Designing a minibinder for an Actinomycetota deaminase

The target is a deaminase from Actinomycetota: MPFIRAWRYDVSQPVAHYSASYRAGDLLFVSGQLGLADGSLVEGVELQTAQALTNAQGVLMDHGLTLADVVKCTVFMTDIENFSTINSVYADAFGEHRPSRSAIAVKALPLGGLVEIEAIAHISSP

The starting binder, and first reference, is: MEHLSEEEVEKYIENPDALKKLIDPHGFKQVERLIKQYKGAKNKLLKRALMKLLAQWIYKLIKRNQ

Predicted starting complex, target first:
């Protein structure tokens, strides 16, 4: 039984006082995801972006959703010079789906992260 | 064995309909979307992360239906 717990242990078991996601009516709010795998940040902004997006998709799938259901993303980065690299991976992940988006540079992210991605998804299933 | 091998996942990527008998319709829709993402992804690091997610989720869904 370590399959799900081991793979998502650090993503779904926060030390801080918050949930991985929160449903409000027809919306699911997905907490910001860092590029964590197996309890630590992966190396470099490109891999961190890919990992953060797949971590977010894992949270969405726990609720019967995928990235295709996302209506808003907010992309946080610690260096605006990384935006093109982040955007390349982000665009690849979303494909033809183009949710609304904010992208901003901030002073710092938790754990020394280079990128953090939060999402809001629409729940359309009955 | 908490996830499928990459060979097993690749089999389902090539023939997703084989999953229809093994998992529920809602789970199948989720996996089908994830397979489409995997096929469309060009970034090697993203494809690797999606492969891992596929391996875990298909396994989970099959076990849930057994």

All structures and binding outcomes here come from computation, not experiment.

Q: What does L46A+Q56N do? In the binder's fourth helix, Leu46 rests against the target's Ala50, Asp92 and Ala93, while Gln56 grazes target Trp7.

A: The pair is predicted to destabilize the complex severely and is dropped. No reliable binding arrangement emerges. Alanine may leave a hollow where leucine fitted, though the two mutations cannot be judged separately.

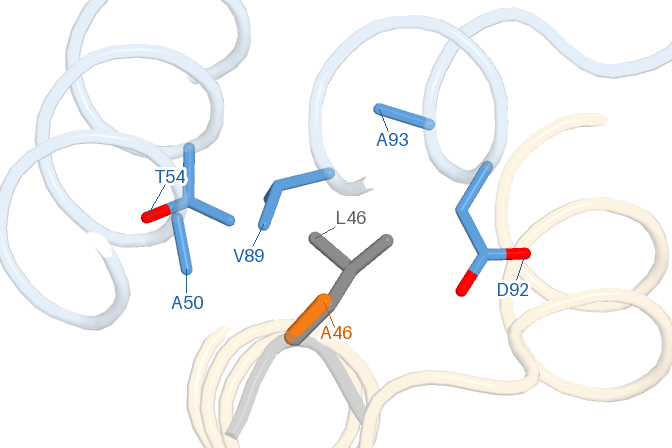
L46A overlaid on the earlier pose, with the old side chain gray, the new one orange, and target residues including Ala50, Asp92 and Ala93 blue. Here and below, any dashes link polar atoms that lie close in one sampled model; a bond that most other predictions lack is treated as absent in the text.

Q: What about Q30L? Gln30, in the binder's third helix, hydrogen-bonds to the backbone of target Met61 and Leu65 and touches Gly64 and Thr66.

A: This is a far better predicted binder and becomes the reference. Leu30 lies against the target loop at Gly64 and Leu65, the binder shifts position, and its Arg33 leaves target Ala68. Covering this loop with a nonpolar side chain seems worth more than the lost hydrogen bonds, although the shift may also contribute.

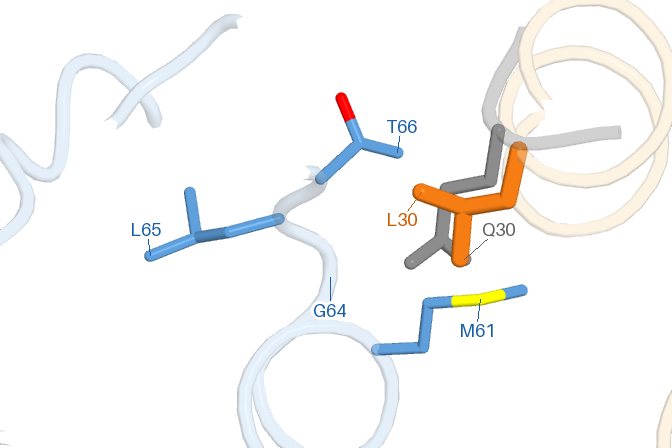
Q30L beside target Met61, Gly64, Leu65 and Thr66.

Q: How does Q37W+W57R fare? Binder Gln37, in the third helix, hydrogen-bonds to target Gln57 and the Ala93 backbone; binder Trp57, in the fourth, covers target Met61 and Asp62.

A: It is predicted to be strongly deleterious and is discarded. Trp37 keeps the Ala93 bond and reaches target Leu67, but touches Gln57 without bonding. Arg57 bonds to the target's Gly58 backbone and forms a salt bridge with Asp62, while binder Lys60 loses its own bridge there and binder Leu50 leaves target Thr54. The new contacts may largely just displace useful ones.

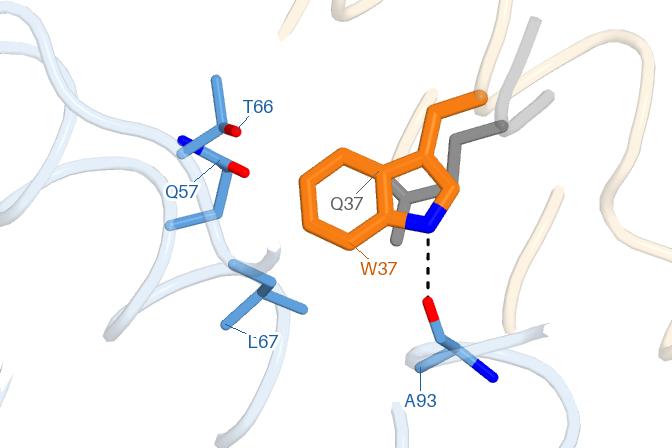
Q37W with target Gln57, Thr66, Leu67 and Ala93.

Q: What comes of Q37Y+G40R? Binder Gln37 has its bonds to target Gln57 and Ala93, and Gly40, in the same helix, only brushes target Asp92.

A: The step is predicted to be neutral, so the reference stays. Tyr37 trades both bonds for ones to target Thr66 and the Ala68 backbone, and Arg40 bonds to the backbone of target Ala93 and Phe94. Binder Arg33 loses its salt bridge with target Asp69. Gains and losses plausibly cancel.

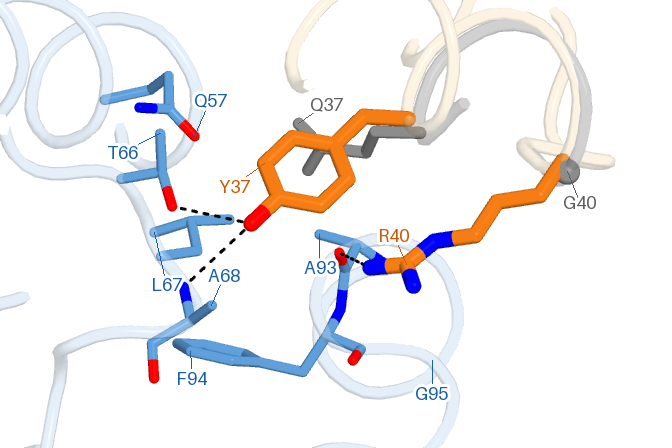
Q37Y+G40R near target Gln57, Thr66, Ala68, Ala93 and Phe94.

Q: What is the effect of M1S? Met1, at the binder's N-terminus, has no lasting contact with the target.

A: Predicted binding is about the same, and the mutation is not kept. Serine also stays clear of the target, which probably explains the indifference.

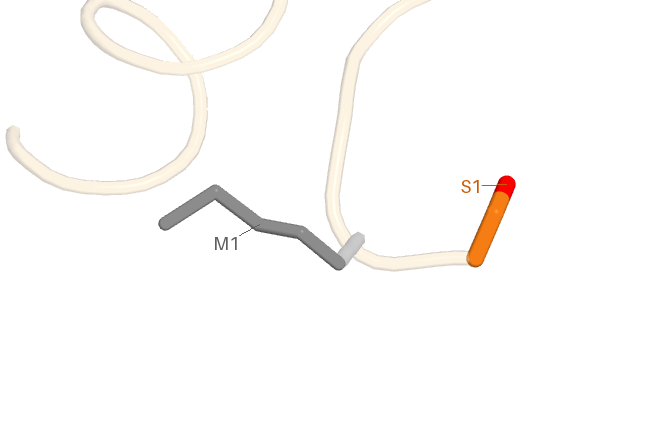
M1S, with the old binder overlaid on the new pose and no target residue close enough to draw.

Q: What happens with R33L+L45Q? Binder Arg33, in the third helix, touches target Thr66 and pairs with Asp69; binder Leu45, in the fourth, leans on target Glu46 and Leu47.

A: The result is a much poorer predicted binder that cannot be placed reliably, and it is dropped. Leucine cannot form the salt bridge, and glutamine brings a polar group to a partly greasy patch. Either or both could be responsible.

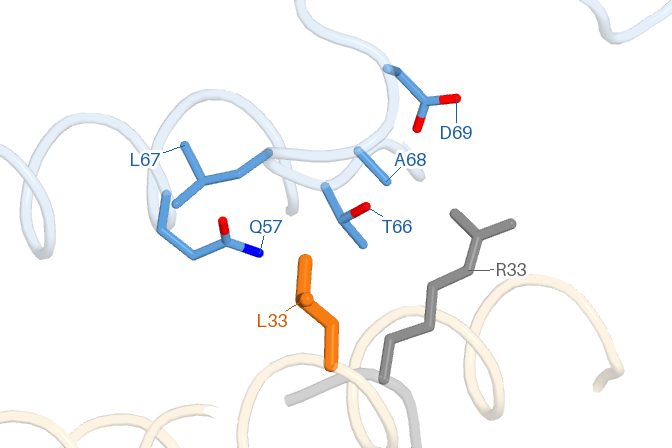
R33L near target Thr66, Ala68 and Asp69.

Q: How does N43S turn out? Asn43, in the loop before the binder's fourth helix, hydrogen-bonds to target Glu46 and, through its backbone, to target Asp92.

A: It is predicted to destabilize the complex, so asparagine stays. Ser43 retains the backbone bond but loses the one to Glu46, probably because it is too short. New contacts from binder Arg33 and Leu34 apparently do not compensate.

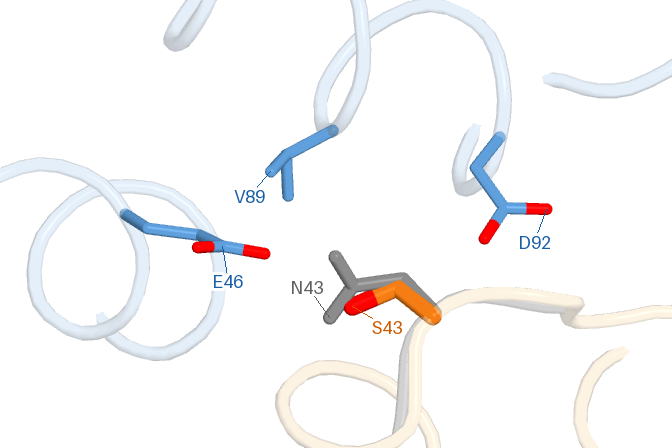
N43S with target Glu46, Val89 and Asp92.

Q: What does E2P do? Glu2 sits in the binder's N-terminal loop without a persistent target contact.

A: The mutation is predicted to be neutral and is left behind. Proline makes no contact either, and this loop seems to tolerate its rigidity.

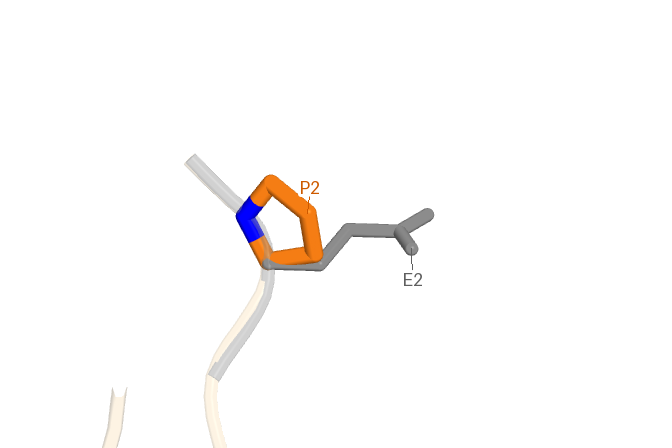
E2P, with no target residue near enough to show.

Q: What about V31I+L34V, both in the binder's third helix? Val31 does not regularly touch the target, while Leu34 lies against target Met61.

A: The pair is predicted to be beneficial and becomes the reference. Val34 keeps the Met61 contact, Ile31 just reaches that residue, and binder Leu53 now meets it too. Enlarging one side chain while trimming another may fit the nonpolar cluster more snugly around the methionine, but neither mutation can be credited alone.

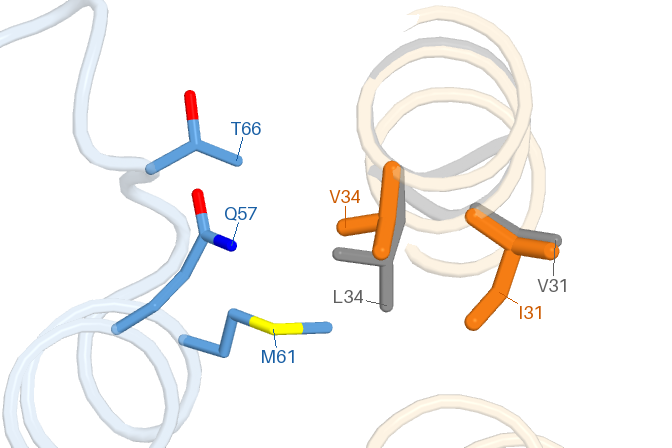
V31I+L34V near target Gln57, Met61 and Thr66.

Q: How does Q37L+L46H fare? Binder Gln37 bonds to target Gln57 and Ala93, and binder Leu46 nestles among target Ala50, Asp92 and Ala93.

A: It is predicted to destabilize the complex greatly, yields no dependable arrangement, and is discarded. Leucine cannot make glutamine's side-chain hydrogen bonds, and polar histidine may suit the two target alanines poorly. Their shares of the loss are unknown.

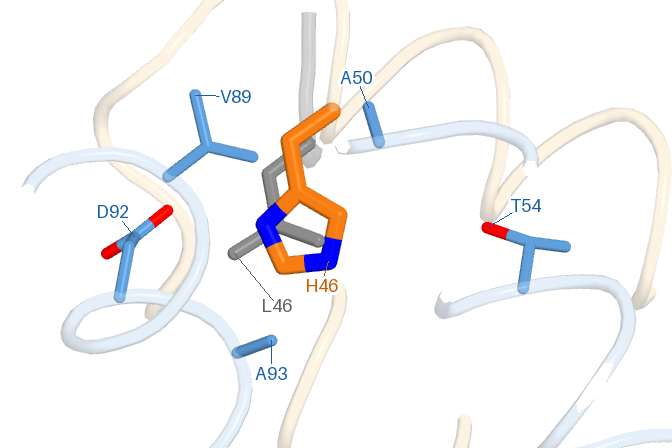
L46H among target Ala50, Thr54, Val89, Asp92 and Ala93.

Q: What comes of L45V? Binder Leu45 touches target Glu46 and Leu47.

A: The step is predicted to be neutral, and the reference stands. Valine reaches both residues, so a smaller nonpolar side chain appears sufficient.

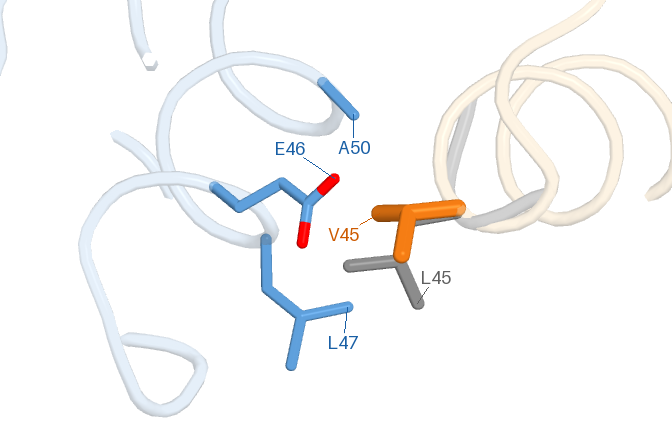
L45V beside target Glu46, Leu47 and Ala50.

Q: And L45V+W57F? Binder Leu45 meets target Glu46 and Leu47, while binder Trp57 spans target Met61 and Asp62.

A: Predicted binding hardly changes, and neither mutation is adopted. Val45 holds both contacts, and Phe57 keeps Met61 but leaves Asp62. Covering the methionine may be the ring's main contribution.

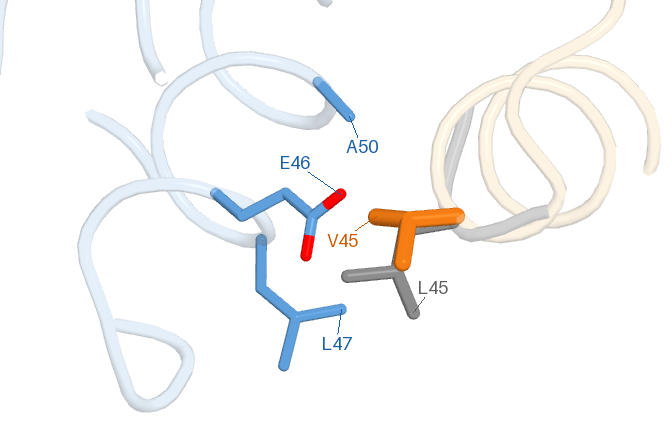
L45V from this pair, with target Glu46, Leu47 and Ala50.

Q: What happens with W57F+I58M? Binder Trp57 touches target Met61 and Asp62; its helix neighbor Ile58 makes no consistent target contact.

A: This is an equivalent predicted binder and is not carried forward. Phe57 touches only Met61, which binder Leu30 now also reaches. Met58 stays off the interface, so it probably matters little.

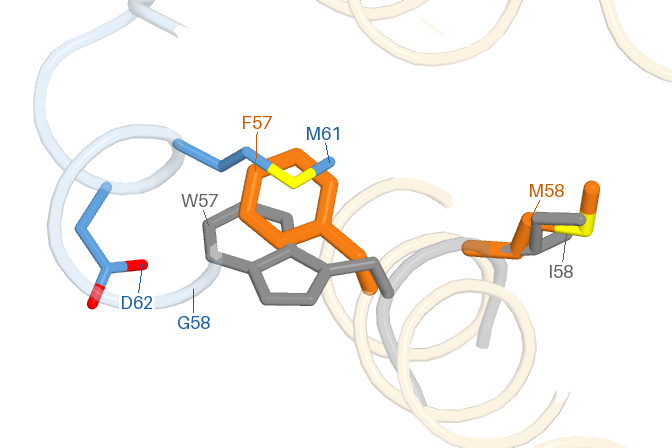
W57F+I58M near target Gly58, Met61 and Asp62.

Q: What does W57F do alone, replacing the binder tryptophan over target Met61 and Asp62?

A: It is predicted to be neutral, and tryptophan stays. Phenylalanine again touches only Met61, suggesting that the larger ring's contact with Asp62 is dispensable.

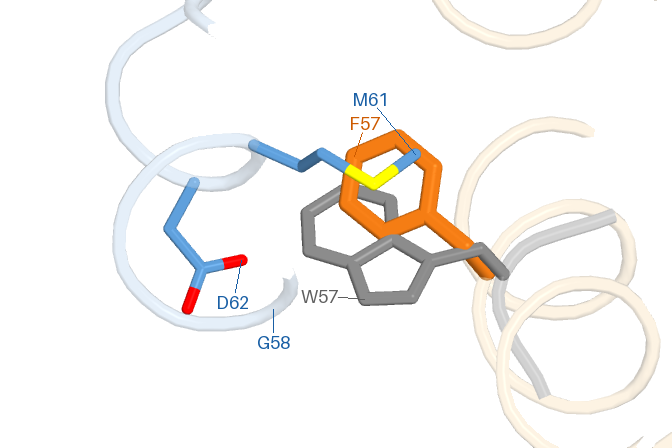
W57F with target Gly58, Met61 and Asp62.

Q: How does K36D+L45V turn out? Lys36, in the binder's third helix, has no sustained target contact, while binder Leu45 lies against target Glu46 and Leu47.

A: The complex is predicted to be about as stable, and the reference is unchanged. Val45 preserves its contacts. Asp36 does not engage the target, which is probably why reversing the charge is tolerated.

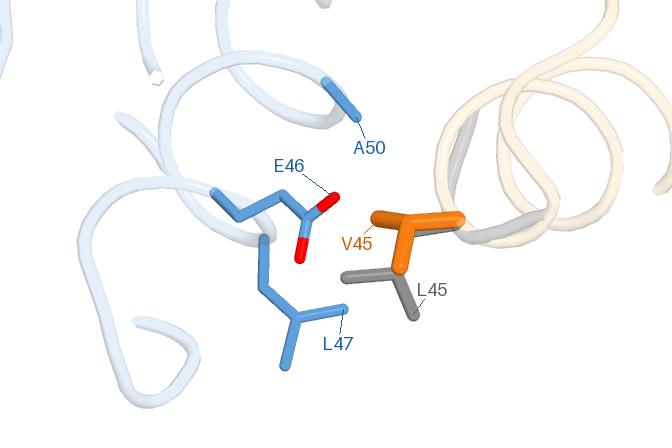
L45V from this step, near target Glu46, Leu47 and Ala50.

Q: What about Q37Y alone, replacing the binder glutamine bonded to target Gln57 and the Ala93 backbone?

A: It is a poorer predicted binder and is dropped. Tyr37 loses both bonds, instead touching target Leu67 and bonding to the Ala68 backbone. Binder Ala49 and Leu50 lose their respective contacts with target Ala50 and Thr54, though binder Leu53 gains Thr54. Glutamine seems to fit this polar site better. Arg40 may have offset tyrosine's cost earlier, but that step also used a different reference.

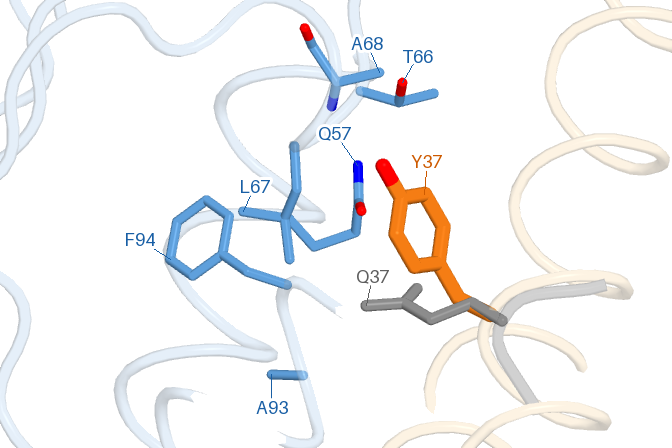
Q37Y near target Gln57, Leu67, Ala68 and Ala93.

Q: What is the effect of K29E? Lys29, in the binder's third helix, has no regular contact with the target.

A: The mutation is predicted to be neutral and is not kept. Glutamate also remains off the interface, so charge here appears unimportant.

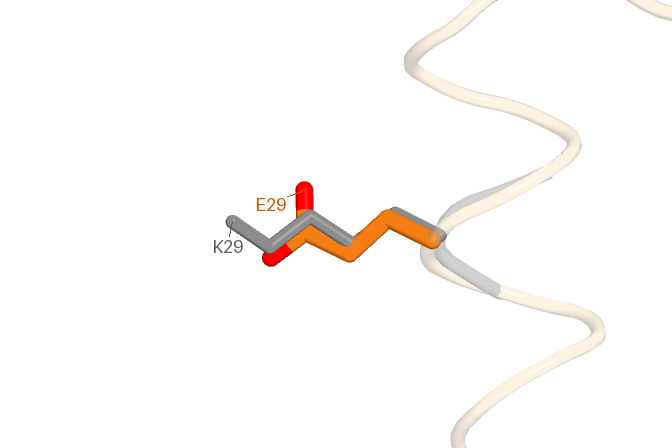
K29E, with no target residue close enough to appear.

The best design overall carries Q30L+V31I+L34V and is a far better predicted binder than the start, with a confidently modelled interface: MEHLSEEEVEKYIENPDALKKLIDPHGFKLIERVIKQYKGAKNKLLKRALMKLLAQWIYKLIKRNQ

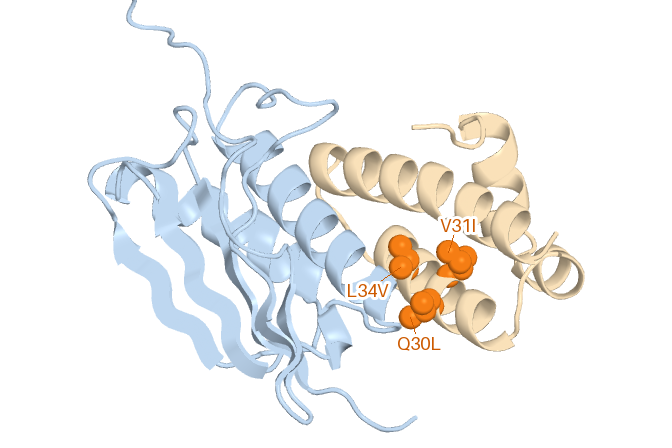
The whole final complex, with the target pale blue, the binder pale orange and side chains that differ from the start as orange spheres.

Q: What does this target want from a binder?

A: The predictions favor nonpolar cover for the target's Met61 and the loop at Gly64 and Leu65. The binder supplies leucine at 30 for the loop, and Ile31 with Val34, Leu53 and an aromatic ring at 57 for the methionine. Tryptophan and phenylalanine serve about equally at 57. Along the same binder helix, leucine or valine at 45 suits target Leu47, while Leu46, Ala49 and Leu50 cover the surface around target Ala50, Thr54 and Ala93.

The predictions also favor keeping the binder's polar links: Gln37 to target Gln57 and Ala93, and Asn43 to target Glu46. Binder Arg33 and Lys60 retain salt bridges to target Asp69 and Asp62, though their value is not tested separately.

The clearest things to avoid are serine at binder position 43 and tyrosine alone at 37. Tryptophan or leucine at 37, alanine or histidine at 46, leucine at 33, glutamine at 45, asparagine at 56 and arginine at 57 also warrant caution, although each appears only within a pair predicted to be deleterious. The mutations tried away from the interface, at 1, 2, 29, 36 and 58, bring no predicted gain.